# Editing an antibody Fv against a DUF4426 domain-containing protein

The target is a DUF4426 domain-containing protein from Betaproteobacteria: MPRLISRSLALLALFALATSAPAAGNLAPQTSSQSSVTVKVTPQSLAGAEWAFELVFDTHTQDLKDEPLNSAVLVVDGGAPSAATDWKGDAPGGHHRKGVLRFKAPPGSAANVELRLKRPAESAPRVFRWQLR

The starting antibody Fv, numbered sequentially along each chain, is: VH: EVQLQESGAELMKPGASVKISCKATGYDYTNLSIEWIKQRPGHSLEWIGEIITFANIIYYNEKVKGKVTFTADASSNTAYMQLSSLTSEDSAVYYCARTYRGRVYWGQGTTLTVSS VL: DIELTQSPATLSVTPGDSVSLSCRASQSAGNVVHWYQQKSHESPRLLIKYASTLESGIPSRFSGSGSGTDFTLSINSVETEDFGVYFCQQTEDFPLTFGGGTKLDIK

This is the structural model for those sequences.
Amino acid sequence: MPRLISRSLALLALFALATSAPAAGNLAPQTSSQSSVTVKVTPQSLAGAEWAFELVFDTHTQDLKDEPLNSAVLVVDGGAPSAATDWKGDAPGGHHRKGVLRFKAPPGSAANVELRLKRPAESAPRVFRWQLR
Amino acid sequence: EVQLQESGAELMKPGASVKISCKATGYDYTNLSIEWIKQRPGHSLEWIGEIITFANIIYYNEKVKGKVTFTADASSNTAYMQLSSLTSEDSAVYYCARTYRGRVYWGQGTTLTVSS
Amino acid sequence: DIELTQSPATLSVTPGDSVSLSCRASQSAGNVVHWYQQKSHESPRLLIKYASTLESGIPSRFSGSGSGTDFTLSINSVETEDFGVYFCQQTEDFPLTFGGGTKLDIK
């Protein structure tokens, strides 16, 4: 059952984005599966003053207590890390959580986008990347 | 204008602990993030980890787990790295580094010598 | 961990020569490889980021290329201030790692 869940989640984001913009393929969902927790990140909007990323957490074995507002940073073109400005999603707990994480857009054009998410008890962040050019 | 000033050289005995400081000076320090890098004589650079002070996030290289502790003092704009249970393998120059406005700044390095 | 292997270990050249320094990753690092210069008794200086983007203030005689596992730093017409050690660094995945370095010596 769980090994196919990632395809249905990716299907939602990919098809909507691919029909609207020439760079939509560059915004494909990125997935990290380790320690029995799968995290999928899909850029929602990287075109305005505020950037938005949908996060989906899935597990069969853990109680998901992440606080993404306090554990994620954005790095653009090798710049300094910046903090998230907003998180709106499912409450901590359970085996499936979904929400939207927002950041202030960096000045100028961006080519290399990196979102880092440090999960509880993990010593290094999970890293999600997009090349926009 | 932006500078990273590290604490002075240290001569330590095996088994001791040491705390190296990295003070950031300049116009804007509200987004202080400090990386720490080790360089043994005749060896390459080794990434130790990063403290992202404004987000209360710390990353460690797994190889230094239990050896190194990062802390920071926001009021003095200073990051600290403590090394415990020192051995001769810890003898190195230790750099702090920060990215600010698209440029990478490095401290001058702190030389640590551990001798029996 | 992504290991970076630099070659050659030492490269002896005459000012005016053009050189290429190699960095090979043990697994794909995409384009997330950066190049540093370290002169004797100095802290490292960033030259190239994201394989090919020249850092502001770095002379145009420096250039970078490559992706995946093979990366190259090129210096057109080496000048006397270019002698020192060159490191590649990957930031594709944690832990961040550096190559062993290439020493550029005067012949």

All structures and binding outcomes here are computer predictions, not measurements.

## Step 1: heavy S33K

What happens when serine in CDR-H1 becomes lysine? Heavy S33K ranks far worse than the starting design, which remains the parent, the design that edits are made on. The serine rests against target P81, whereas the lysine variant cannot be placed reliably on the target. A long, charged side chain probably does not fit here.

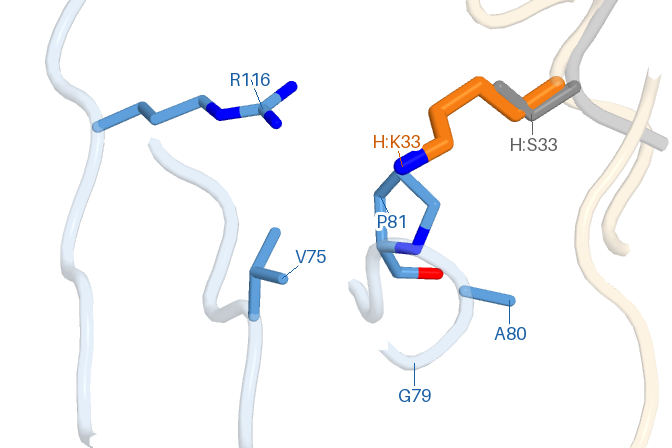
Heavy S33K is overlaid on the parent's pose near target P81 and R116, with the old side chain gray, the new one orange and target residues blue. In every panel, a dashed line is a polar contact in that particular model; the text goes by what most predictions agree on, which may be fewer bonds.

## Step 2: heavy E50D

How does aspartate compare with glutamate in CDR-H2? Heavy E50D brings a large predicted loss and is dropped. The glutamate forms a salt bridge with target R116, and the variant has no dependable binding pose. Aspartate keeps the charge but is one carbon shorter, which suggests that the acid needs its full reach.

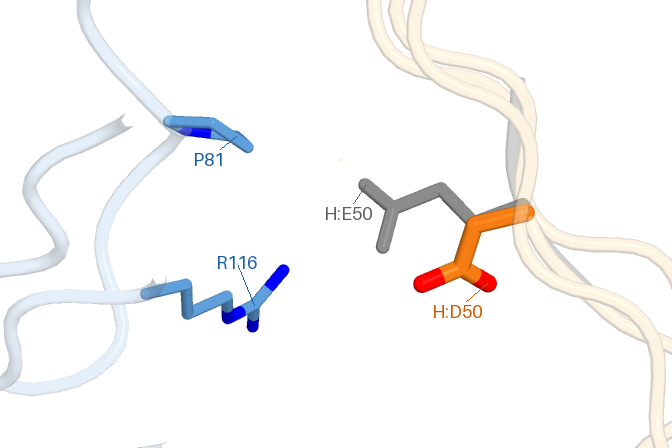
Heavy E50D is laid onto the parent's pose beside target P81 and R116.

## Step 3: heavy F54L

What does leucine do in place of a CDR-H2 phenylalanine? Heavy F54L ranks far worse, so the parent stands. The ring lies against target P81, S82 and A83, and with leucine the antibody's placement becomes uncertain. Both residues are hydrophobic, so the ring's broad, flat shape may be what suits this loop.

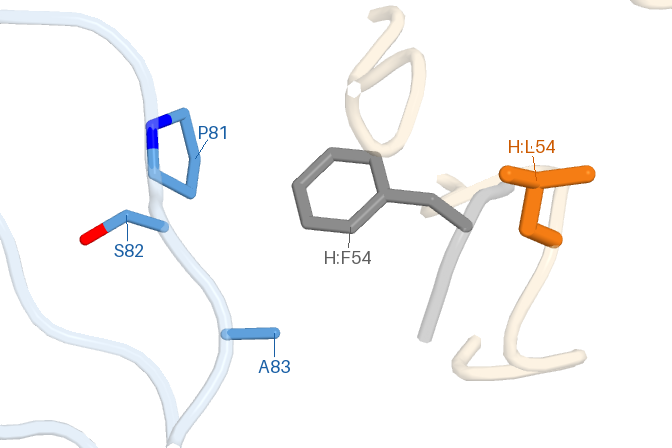
Heavy F54L is superimposed on the parent's pose with target P81, S82 and A83.

## Step 4: light E92Q

What comes of removing a charge from CDR-L3? Light E92Q gives a predicted gain and becomes the parent. The glutamate makes a salt bridge with target R129, while its backbone hydrogen-bonds to the same residue. Glutamine keeps the backbone bond and replaces the salt bridge with a hydrogen bond, and the pose shifts. A neutral amide apparently serves this arginine well, though the contacts alone do not explain its advantage.

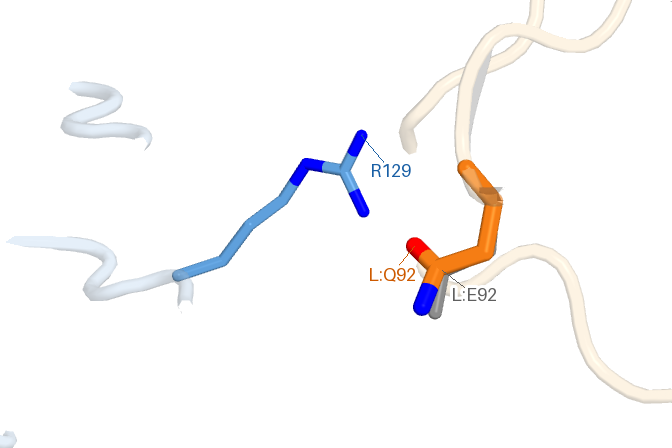
Light E92Q is shown with target R129.

## Step 5: heavy Y59E + heavy T99W + light Q92R

How does the design respond to an acid in CDR-H2, tryptophan in CDR-H3 and arginine in CDR-L3? Heavy Y59E + heavy T99W + light Q92R is a large predicted loss, and none is kept.

In the parent, heavy Y59 lies against target R116, K118 and P125, heavy T99 meets target G79 and A80, and light Q92 bonds to target R129. No reliable pose emerges for the variant. Lost aromatic packing, crowding by tryptophan and repulsion between arginines are all plausible, but cannot be separated.

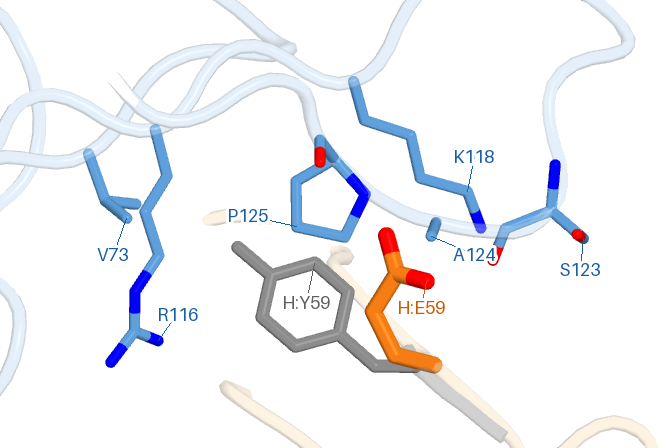
Heavy Y59E is overlaid on the parent's pose near target R116, K118 and P125.

## Step 6: heavy S33T

What difference does an extra methyl group make in CDR-H1? Heavy S33T ranks worse, and serine stays. Threonine still touches target P81, but the pose moves: heavy F54 picks up target V73, while heavy Y59 loses its packing against target R116. Together with the lysine result, this suggests that heavy position 33 has little spare room.

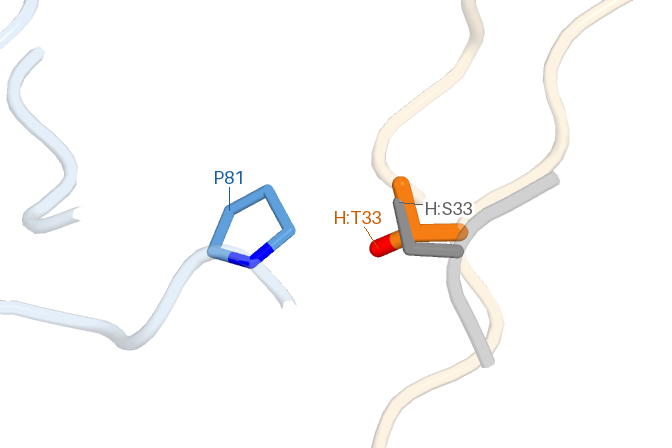
Heavy S33T appears beside target P81.

## Step 7: heavy E50Q + heavy I52Y + heavy F54H

What if CDR-H2 takes glutamine, tyrosine and histidine together? Heavy E50Q + heavy I52Y + heavy F54H ranks far worse and is set aside.

The variant has no trustworthy pose, so only the old contacts offer clues. Glutamine removes the charge that pairs with target R116. Tyrosine adds bulk where isoleucine fits against target V73 and P81, and histidine offers a smaller, more polar ring to target P81 through A83. Any of these could contribute.

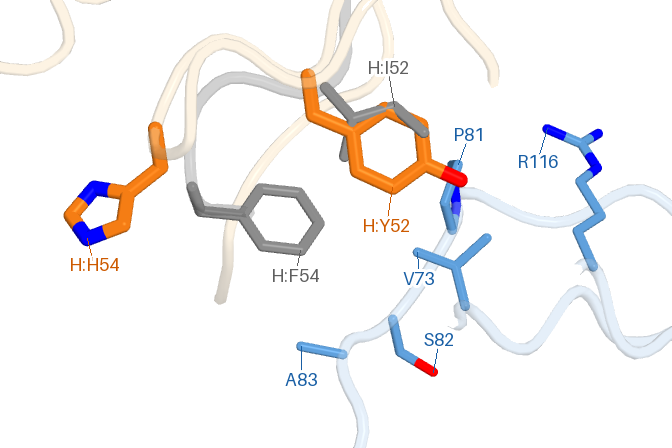
Heavy I52Y and heavy F54H are laid onto the parent's pose near target V73, P81, S82 and A83.

## Step 8: light E55L

How does leucine fare in place of a CDR-L2 glutamate? Light E55L ranks better and joins light E92Q in the parent. Neither side chain makes lasting contact with the target, but the pose shifts and light K49, a framework residue, gains a hydrogen bond to the backbone of target D77. The effect seems indirect: removing a nearby negative charge may free the lysine to reach the target.

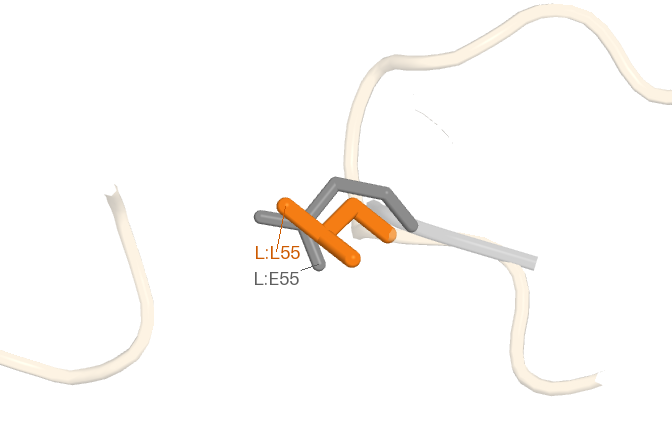
Light E55L is shown with no target residue near enough to draw.

## Step 9: heavy F54P + heavy I58H + light Y50T

What follows from editing CDR-H2 and CDR-L2 at once? A large predicted loss comes with heavy F54P + heavy I58H + light Y50T, so the parent is unchanged.

Proline gives up the phenylalanine's packing along target P81 through A83, while histidine preserves the backbone hydrogen bond to target K118. Light Y50 covers target D77, G78 and N112 and bonds to the G78 backbone, whereas threonine only grazes N112.

Elsewhere, heavy I57 gains target N70, but light N31, V32 and K49 lose their respective interactions with target N112, R129 and D77. Removing the aromatic rings is a likely cause, although neither edit is isolated.

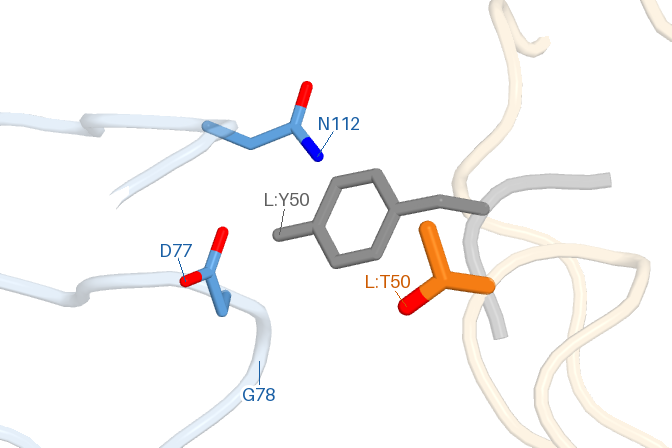
Light Y50T is shown with target D77, G78 and N112.

## Step 10: light T91L

What does swapping threonine for leucine do in CDR-L3? Light T91L leaves the ranking about level and is not carried forward. Both residues hydrogen-bond to target R129 through their backbone, which probably explains why this side-chain swap matters so little.

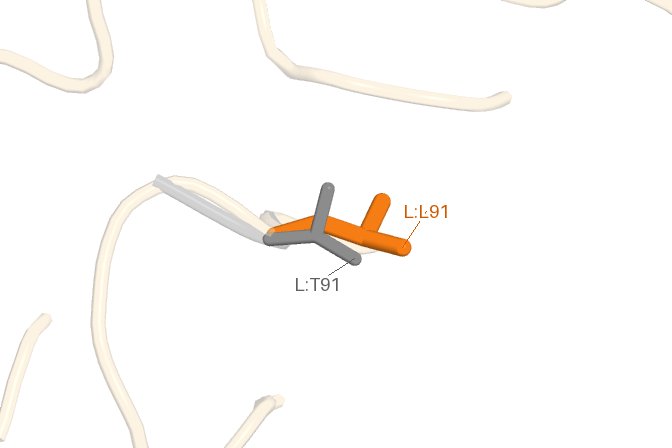
Light T91L appears with no target residue within drawing range.

## Step 11: heavy T99A

And if threonine in CDR-H3 becomes alanine? Heavy T99A ranks about the same, and the parent keeps threonine. The old side chain touches target G79 and A80, while alanine reaches only G79. Neither the hydroxyl nor the contact with target A80 seems to add much.

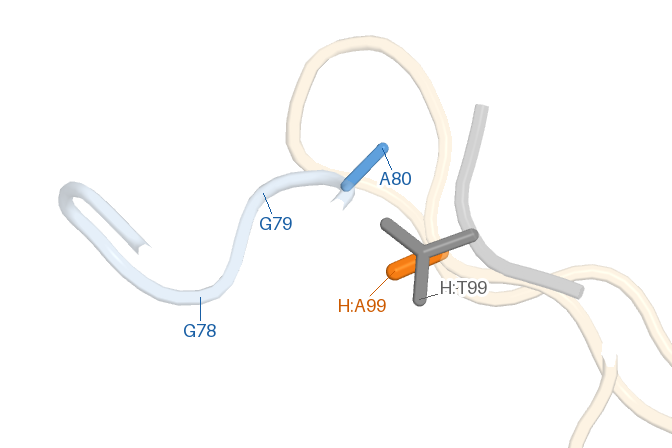
Heavy T99A is drawn beside target G78, G79 and A80.

## Step 12: heavy Y59I + light N31Y + light Q92D

How do edits across CDR-H2, CDR-L1 and CDR-L3 combine? Heavy Y59I + light N31Y + light Q92D ranks far worse and is discarded.

Heavy I59 retains target P125 but loses the tyrosine's packing against R116 and K118. Light Y31 keeps the hydrogen bond to target N112 and adds contact with Q131. Light D92 keeps the backbone bond to target R129 and restores a salt bridge. As the pose shifts, heavy F54 gains target V73, and heavy I57 moves from target S71 to K118.

The lost heavy tyrosine and the returning acid are both suspects. New contacts evidently do not guarantee a predicted gain.

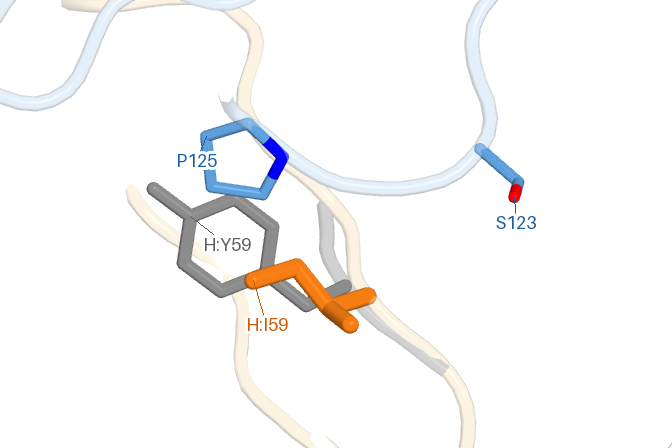
Heavy Y59I is shown near target S123 and P125, with the parent laid onto the new pose.

## Step 13: light Q92V

What about a hydrophobic residue at this CDR-L3 position? Light Q92V produces a large predicted loss, so glutamine stays. The backbone bond to target R129 survives, but the side-chain hydrogen bond gives way to simple packing, and the pose shifts. Since glutamine outranks both valine and glutamate, the position appears to prefer a polar but uncharged partner for the arginine.

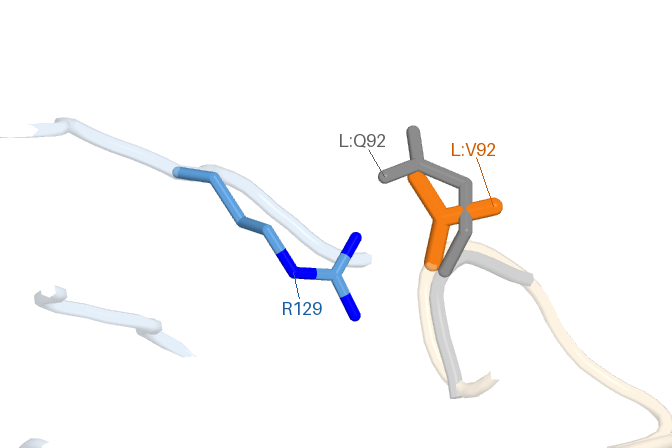
Light Q92V is drawn next to target R129.

## Step 14: heavy Y29S + heavy A55K + heavy T99A

What happens with an edit in each heavy CDR? Heavy Y29S + heavy A55K + heavy T99A ranks better, and all three enter the parent.

Heavy position 29 has no persistent target contact before or after. Heavy A55 only brushes target N70, whereas lysine hydrogen-bonds to N70 and the backbone of target L69, and lies against N70 and A83. Heavy A99 again keeps target G79 and lets go of A80.

Lysine's long chain and hydrogen-bonding tip offer a plausible explanation, and heavy T99A alone was neutral. Still, heavy A55K is not tested separately from heavy Y29S, so the predicted gain belongs to the set.

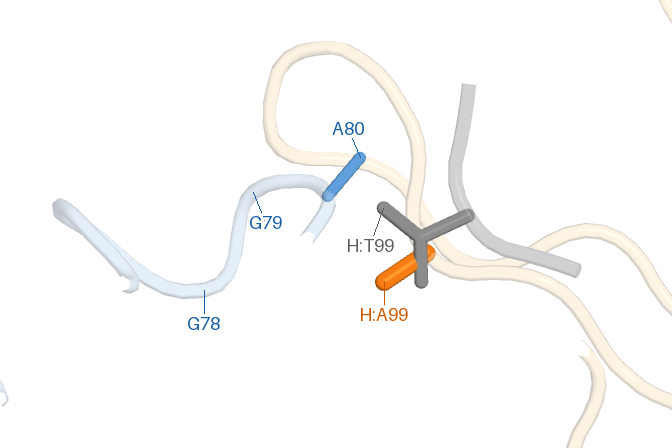
Heavy T99A is shown alongside target G78, G79 and A80.

## Step 15: heavy I57Y + heavy G102T + light T91W

How do larger side chains in CDR-H2, CDR-H3 and CDR-L3 fare? Heavy I57Y + heavy G102T + light T91W is a large predicted loss and is not adopted.

Where heavy I57 touches target S71, tyrosine spreads over S71, A72 and V73 and bonds to the backbones of S71 and A72. Light W91 keeps the backbone bond to target R129 and adds packing against R116. Heavy position 102 has no stable target contact either way.

However, the pose shifts. Heavy I52 loses target V73, heavy K55 loses its bond to target L69, and heavy I58 loses its bond to target K118. The added bulk may make new contacts at the expense of established ones.

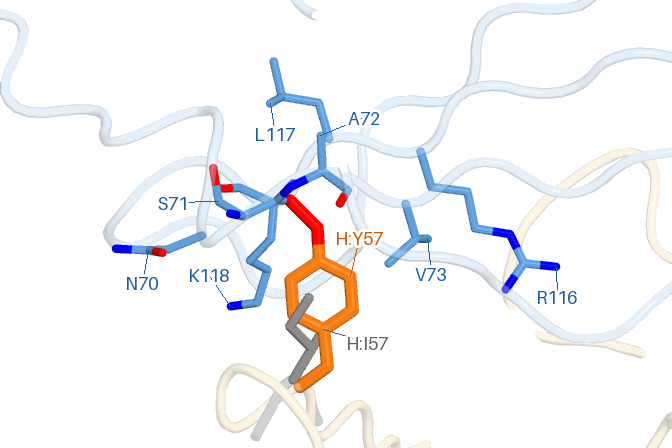
Heavy I57Y is shown with target N70, S71, A72, V73 and K118.

## The resulting design

The best design overall comes from step 14 and carries heavy Y29S + heavy A55K + heavy T99A + light E55L + light E92Q. It ranks far better than the start, and its interface is predicted with confidence.

Its sequence is: VH: EVQLQESGAELMKPGASVKISCKATGYDSTNLSIEWIKQRPGHSLEWIGEIITFKNIIYYNEKVKGKVTFTADASSNTAYMQLSSLTSEDSAVYYCARAYRGRVYWGQGTTLTVSS VL: DIELTQSPATLSVTPGDSVSLSCRASQSAGNVVHWYQQKSHESPRLLIKYASTLLSGIPSRFSGSGSGTDFTLSINSVETEDFGVYFCQQTQDFPLTFGGGTKLDIK

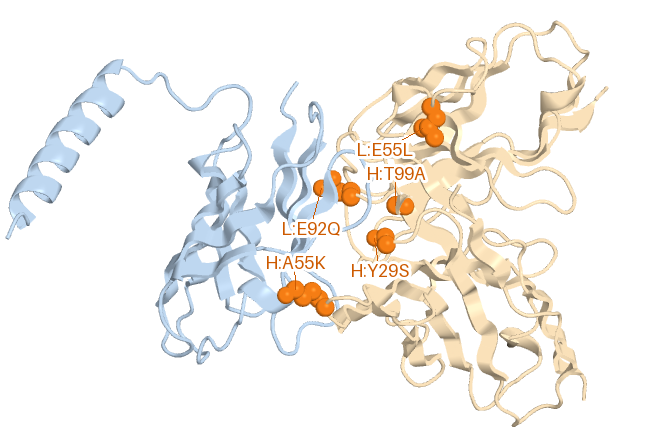
The final complex shows the target in pale blue, the binder in pale orange and the side chains that differ from the start as orange spheres.

## What this target wants from a binder

On the heavy chain, the predictions favor glutamate at 50 to reach target R116, a small serine at 33 against target P81, and phenylalanine at 54 along target S82 and A83. With support only from combined edits, they also favor isoleucines at 52 and 57, tyrosine at 59 across target R116, K118 and P125, and lysine at 55 beside target L69 and N70. Heavy 99 accepts threonine or alanine.

On the light chain, they favor neutral glutamine at 92, with the backbones of 91 and 92 also holding target R129, and leucine over glutamate at 55, just outside the interface. Light Y50 covers target D77 and G78, while light N31, V32 and F94 meet the target's strands, though none of these is tested alone.

The predictions argue against enlarging heavy 33, shortening the acid at heavy 50, removing the ring at heavy 54 or placing valine at light 92. They also disfavor adding bulk at several sites when it displaces existing contacts.